How does an antibody grip a surface where greasy side chains lie among charged ones? Burying leucine and valine can pay well, but the acids, lysines and exposed backbone beside them need partners if they are to give up water. That is the problem at this site on an AdoMet_MTases domain-containing protein from an uncultured Caudovirales phage.

The target sequence: MKATKKAWKSATDNLRARQVQRQHTDDNRTAPNVLRDYKLHLQKCGFGESILDVGCGGQFLKTQIPSDVHYIGIDAFPIDGIDTLKLAIEDDESLVLSVDTVCCMAVLDNCRNFDKAIENIKQIAKKNIIILTGIDIEVDQYHTFKLQLEDFSERFKDWNQTHYEELTPKVWLLCYSR

The starting antibody Fv: VH: QVQLQESGPGLVKPSETLSLTCTVSGGSISSSRAYWGWIRQPPGKGLEWIGSILRNGRTLYNPSLKSRVTISVDTSKNQFSLKMNSMTAADTAVYYCARFPPAPPSLLSPGEDDDLGYWGQGTLVTVSS VL: QSALTQPPSVSGAPGQRVAISCTGSSASMSKNIAVHWYQQLPRTAPKLLIYGNNQRPSGVPDRFSGSQSGTSASLVITGLQPEDEADYFCQSYDFNLKREVFGTGTKVTVL

Predicted structure:
Amino acid sequence: MKATKKAWKSATDNLRARQVQRQHTDDNRTAPNVLRDYKLHLQKCGFGESILDVGCGGQFLKTQIPSDVHYIGIDAFPIDGIDTLKLAIEDDESLVLSVDTVCCMAVLDNCRNFDKAIENIKQIAKKNIIILTGIDIEVDQYHTFKLQLEDFSERFKDWNQTHYEELTPKVWLLCYSR
Amino acid sequence: QVQLQESGPGLVKPSETLSLTCTVSGGSISSSRAYWGWIRQPPGKGLEWIGSILRNGRTLYNPSLKSRVTISVDTSKNQFSLKMNSMTAADTAVYYCARFPPAPPSLLSPGEDDDLGYWGQGTLVTVSS
Amino acid sequence: QSALTQPPSVSGAPGQRVAISCTGSSASMSKNIAVHWYQQLPRTAPKLLIYGNNQRPSGVPDRFSGSQSGTSASLVITGLQPEDEADYFCQSYDFNLKREVFGTGTKVTVL
Repeated sequence: MKATKKAWKSATDNLRARQVQRQHTDDNRTAPNVLRDYKLHLQKCGFGESILDVGCGGQFLKTQIPSDVHYIGIDAFPIDGIDTLKLAIEDDESLVLSVDTVCCMAVLDNCRNFDKAIENIKQIAKKNIIILTGIDIEVDQYHTFKLQLEDFSERFKDWNQTHYEELTPKVWLLCYSR
Repeated sequence: QVQLQESGPGLVKPSETLSLTCTVSGGSISSSRAYWGWIRQPPGKGLEWIGSILRNGRTLYNPSLKSRVTISVDTSKNQFSLKMNSMTAADTAVYYCARFPPAPPSLLSPGEDDDLGYWGQGTLVTVSS
Repeated sequence: QSALTQPPSVSGAPGQRVAISCTGSSASMSKNIAVHWYQQLPRTAPKLLIYGNNQRPSGVPDRFSGSQSGTSASLVITGLQPEDEADYFCQSYDFNLKREVFGTGTKVTVL
């Protein structure tokens, strides 16, 4: 599964603009949001002593992990002022990384090359892979691929699925270990 | 303990191809979170990375050298090799093979640091007409 | 060409503390990018001294330590010994240049 670079950047830009707008209209301090409870997702799946945050954006995941866990954030389109490696997970340069756990929080349905992303994630992760993803969501201005659960099960058949949960309609938490 | 040894010609004519081999003993090339590479140091100058073999057998090259460099591996002989085409006097240097630590920071499994950071003794390659 | 800058030399008497700086960019040195340090004795191969900013391989004395903050890293030698007279250089991966980069090197002289 591949998208053009232009379509991929456009979907990424649109998704970030939507997230900024939601911060002004949604205040998660007063209403729990199960999709944003990354601390709980990490606890369900296990995460070891190091984490790679793929498509890290503003690095919200970093705020949800213990301070003694080593954190690395990568994003193809870094936000100014945030300590992020400018790197797409599909790039061969990503293979210099090695961590206990790779986290993909709402990013894989908005990547350029799904097969390459999964291949590289599986090589970088020593112990765990944690995926929060939309399933059966139409391709639009925010999403480059319509992903199905079979797209993950087929590509992760050599890993143990340790968690498998629809958190809200069409949004799934998937955890793999080896 | 891992040991690396370079072998190949010490003298290469301009425009010809350099061919070097690194023989690894005391460990296996194919199973580490670390990676194996070639570095050179011209006389009186700094170290320059040439390229490395990553996990899964893929290679990364210094972009400034990529057009004329090939790194290959022979796992049955526990060796990896450098070919560099179109040699010039500017390519005169000591050439090293090495096992690099992972970068950026990575947690190593127990025992991985025993093999980490060994370089070969280096071999001087002179390009002379 | 080096992307990491070091002082050309430092010196100290036996038993003293010396520090060697290594300065890079946000692409070669940050919280996300490890710095490694090597010792190269005269006419010998480089030897890994510090990896992952502050980790010592087995067999490296604890008088060698490393740290990293911002775009700068430091190797510290305490209790300086005559056998520490060598060249020292840093290494990291530069994600903009897409290459391993090495420091310019620092000669440590024991007085």

Every structure here is a computer model, and every effect on binding is predicted by scoring those models, not measured. Numbering runs sequentially along each chain, and antibody residues are called heavy or light. Each mutant is compared with the parent, the best design up to that point.

What happens with heavy L108M/light F95L? Heavy L108 only grazes target K126, while light F95, in CDR-L3, rests on target L85, L87 and V96.

Prediction: binding is greatly reduced. The mutant has no reliable modelled pose. Losing the ring from that hydrophobic patch is a plausible cause, but the two swaps cannot be separated.

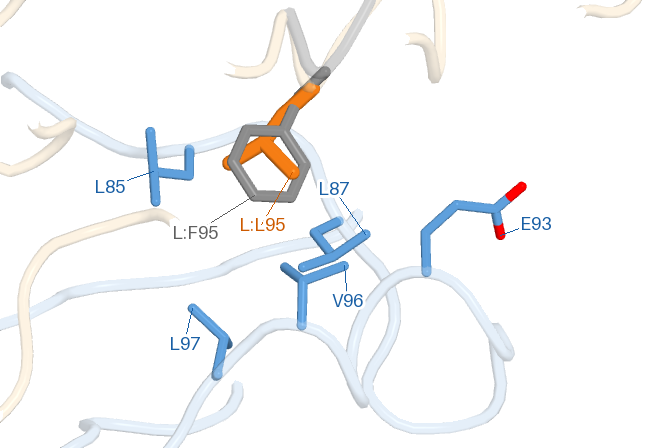
Light F95L near target L85, L87 and V96, with the old side chain gray, the new one orange and target residues blue. In every panel, a dashed line is a polar contact in that particular model; the discussion ignores those that don't recur across predictions.

What about light F95V alone, at the same patch of target L85, L87 and V96?

Prediction: affinity falls steeply. Again the model cannot place the antibody with confidence. Valine is hydrophobic too, so the patch probably needs the reach and broad face of the ring.

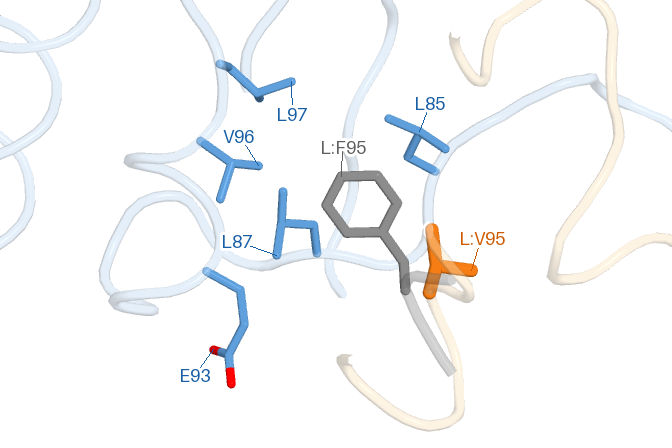
Light F95V, laid onto the parent's pose, near target L85, L87 and V96.

How does heavy D114E/light Y93F fare? Heavy D114 has no stable contact with the target, and light Y93 just brushes target E93.

Prediction: the mutant comes out ahead and becomes the parent. Light F93 packs against target E93 and V96, while heavy E114 still makes no lasting contact and heavy R33 loses a backbone hydrogen bond to target Q123. Shedding the hydroxyl may let the ring settle against valine, though neither swap is tested alone.

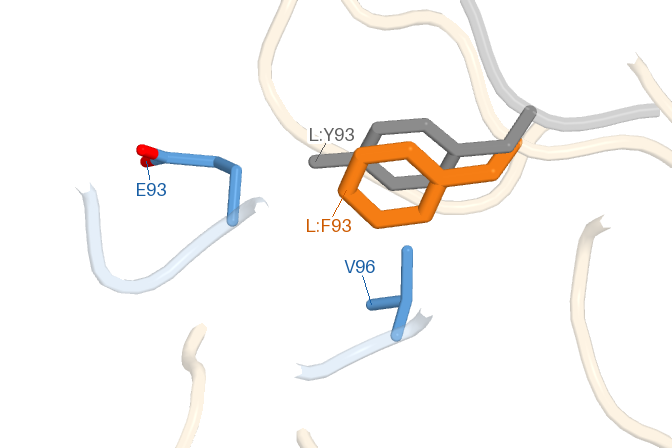
Light Y93F beside target E93 and V96.

What does light K98W do, where the lysine lies against target E93?

Prediction: binding is sharply reduced. Tryptophan touches target L87 as well as E93, but CDR-H2 contacts shift, and heavy R58 loses its salt bridge to target E119. The bulky ring may nudge the whole antibody out of register.

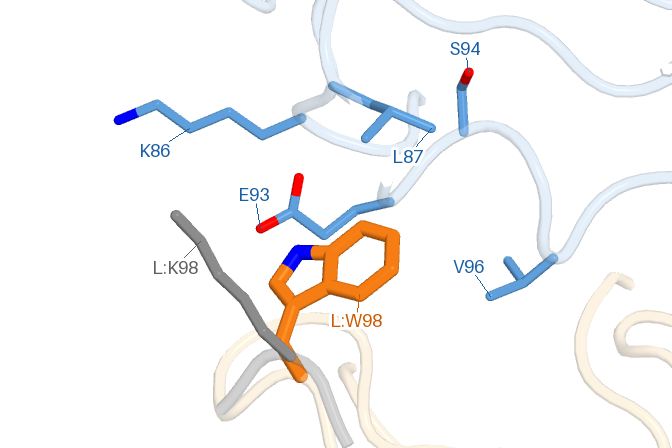
Light K98W near target K86, L87 and E93.

And heavy P105I, in CDR-H3? The proline's backbone forms a hydrogen bond with target H70.

Prediction: binding is essentially unchanged, so the parent stays. Isoleucine only skims H70, which suggests that the hydrogen bond contributes little.

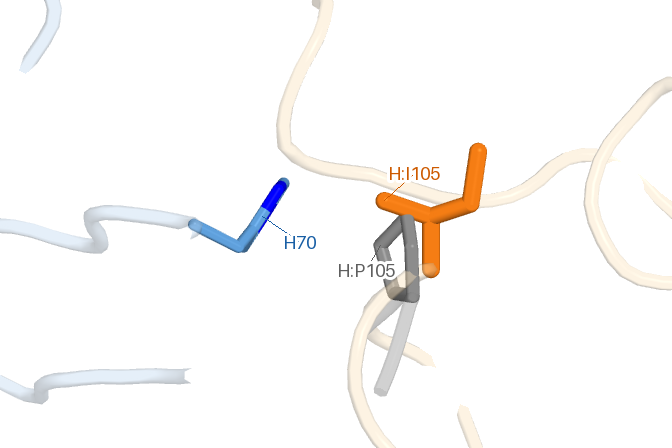
Heavy P105I beside target H70.

What follows from heavy R58L, in CDR-H2? The arginine forms salt bridges with target D92 and E119, hydrogen-bonds to N120 and packs on L95, though it sits near the like charge of K116.

Prediction: affinity falls. Leucine keeps only the contact with L95. The polar partnerships seem to be worth more than any relief from repulsion.

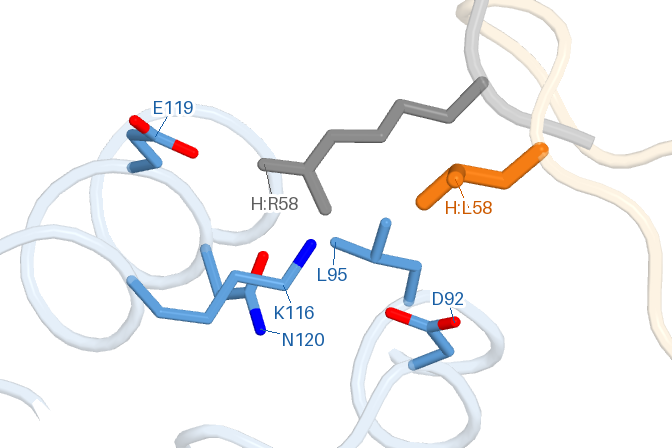
Heavy R58L among target D92, L95, K116, E119 and N120.

How about light S30G, where the CDR-L1 serine makes glancing contact with target D83?

Prediction: the mutant finishes about level with the parent and is not kept. Glycine has no steady contact, and such a marginal touch is apparently dispensable.

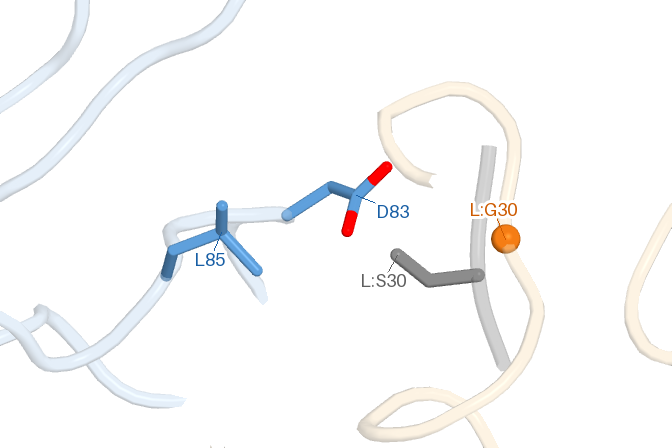
Light S30G near target D83 and L85.

What comes of heavy S106Q? In the parent, this serine holds on to nothing in the target.

Prediction: affinity hardly moves, and the parent stands. Glutamine reaches target S98 and V99, but probably too lightly to matter.

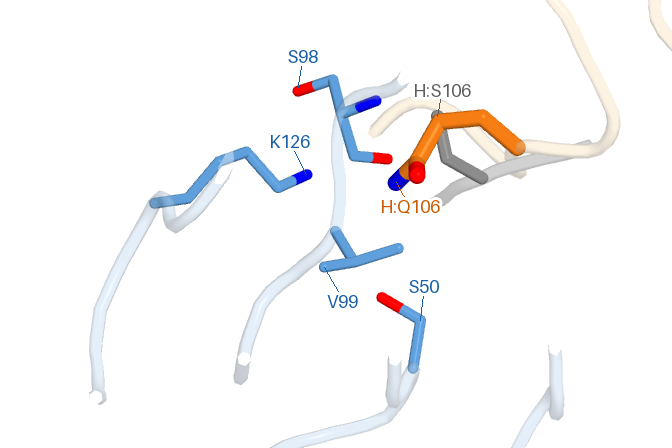
Heavy S106Q near target S98 and V99.

Where does heavy P104V lead? This CDR-H3 proline sits against target L97.

Prediction: binding is improved, and the swap is carried forward. Valine keeps L97 and adds target I72, so its branched side chain seems to fill this hydrophobic spot better. Elsewhere, heavy R33 gains hydrogen bonds to the backbone of target Q123 and I124, and light K98 gains one to that of K86.

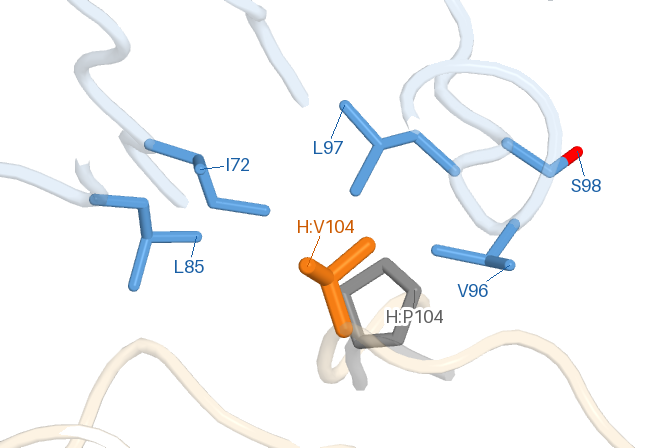
Heavy P104V beside target I72 and L97.

What of light K98P? The lysine now has that bond to target K86 as well as its packing on E93.

Prediction: binding stays about the same, and the lysine remains. Proline keeps the E93 contact and loses the bond, while light K31 gains a salt bridge to target D83, perhaps compensating. Set beside tryptophan, this suggests that avoiding bulk matters more here than keeping charge.

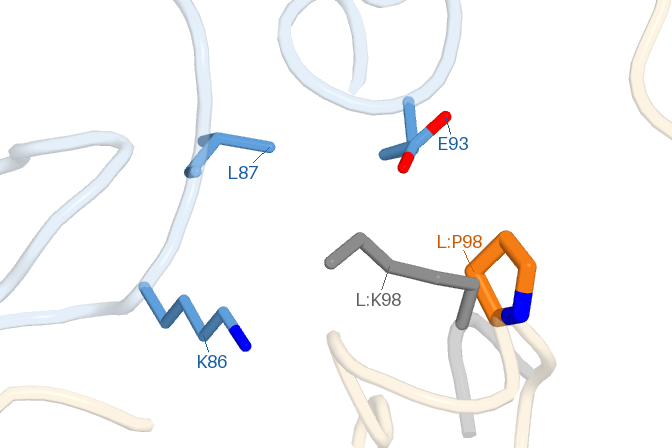
Light K98P near target K86, L87 and E93.

How does heavy P102N compare, where the proline leans on target S98?

Prediction: affinity rises, making this mutant the parent. Asparagine keeps the packing and adds a hydrogen bond to the backbone of S98, which proline cannot donate. Heavy D115 also gains a salt bridge with target K126, although light F95 slips off V96. Giving exposed backbone a partner is a likely source of the gain.

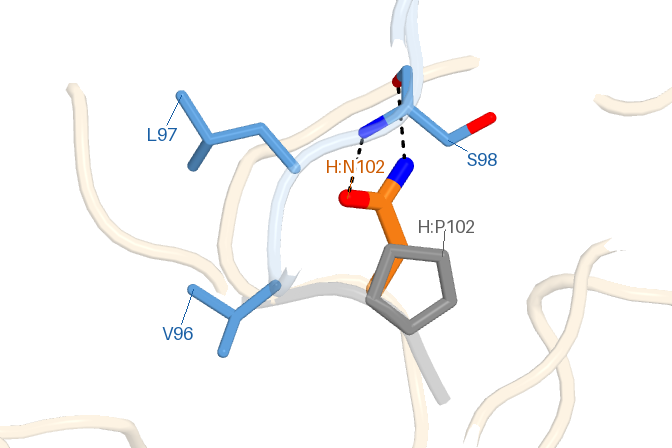
Heavy P102N near target V96, L97 and S98.

What about heavy P105K/light F93W? Heavy P105 lightly touches target H70 and I72, and light F93 packs on target V96.

Prediction: the mutant comes out far behind. Lysine finds no steady partner, and tryptophan loses V96 and merely grazes target E93. The larger ring may fit poorly, or the charge may be unwelcome, but the pair cannot tell us which.

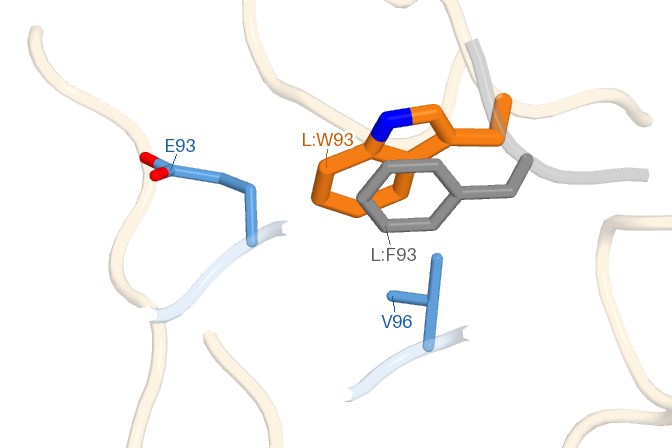
Light F93W beside target E93 and V96.

What does light F95A do? In this parent, the ring covers target L85, L87 and L97.

Prediction: affinity drops heavily. Alanine still touches L85 and L87 but loses L97, and heavy A103 loses its backbone hydrogen bond with target V96. As with valine, a smaller side chain probably leaves the patch underfilled, and new CDR-H3 contacts do not make up for it.

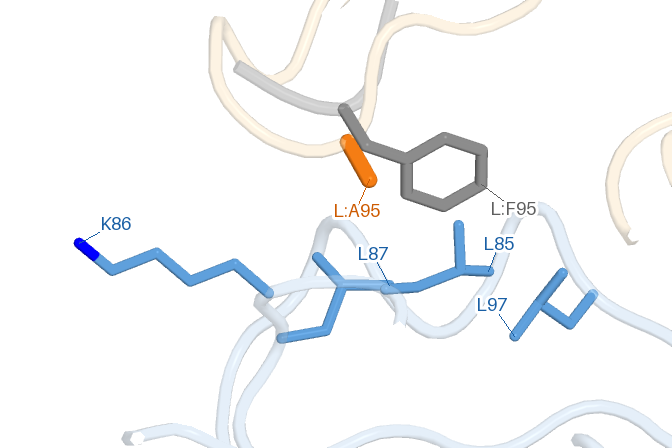
Light F95A near target L85, L87 and L97.

And heavy N102G? The asparagine packs on target S98 and bonds to its backbone.

Prediction: binding is reduced. Glycine makes no stable contact, and both the heavy A103 bond to target V96 and the heavy D115 bridge to target K126 disappear. The asparagine may therefore steady the loop as well as touch the target.

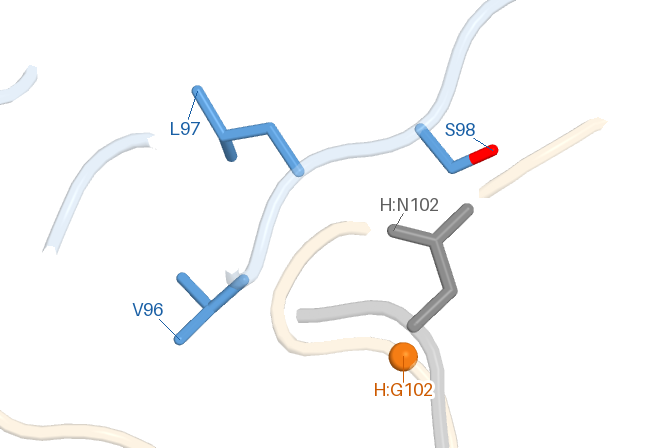
Heavy N102G near target V96, L97 and S98.

The best design carries heavy P102N/P104V/D114E and light Y93F. It comes out far ahead of the start in the prediction, with a confidently modelled interface.

Its sequence: VH: QVQLQESGPGLVKPSETLSLTCTVSGGSISSSRAYWGWIRQPPGKGLEWIGSILRNGRTLYNPSLKSRVTISVDTSKNQFSLKMNSMTAADTAVYYCARFPNAVPSLLSPGEDEDLGYWGQGTLVTVSS VL: QSALTQPPSVSGAPGQRVAISCTGSSASMSKNIAVHWYQQLPRTAPKLLIYGNNQRPSGVPDRFSGSQSGTSASLVITGLQPEDEADYFCQSFDFNLKREVFGTGTKVTVL

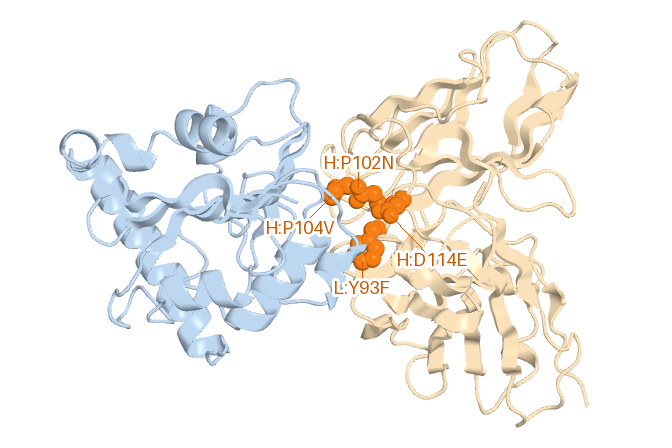
The final complex, with the target pale blue, the antibody pale orange and side chains that differ from the start as orange spheres.

So what does this target want? The predictions favor well-fitted hydrophobic side chains: phenylalanine at light 95 over target L85, L87 and L97, valine at heavy 104 against I72 and L97, and probably phenylalanine at light 93 on V96. Around these, they favor polar partners, with asparagine at heavy 102 for the backbone of target S98 and arginine at heavy 58 for target D92.

Light 30 and heavy 105 and 106 tolerate the single swaps tried. The predictions argue against shrinking light 95, stripping the polar groups from heavy 58 or 102, putting tryptophan at light 98, and combining lysine at heavy 105 with tryptophan at light 93.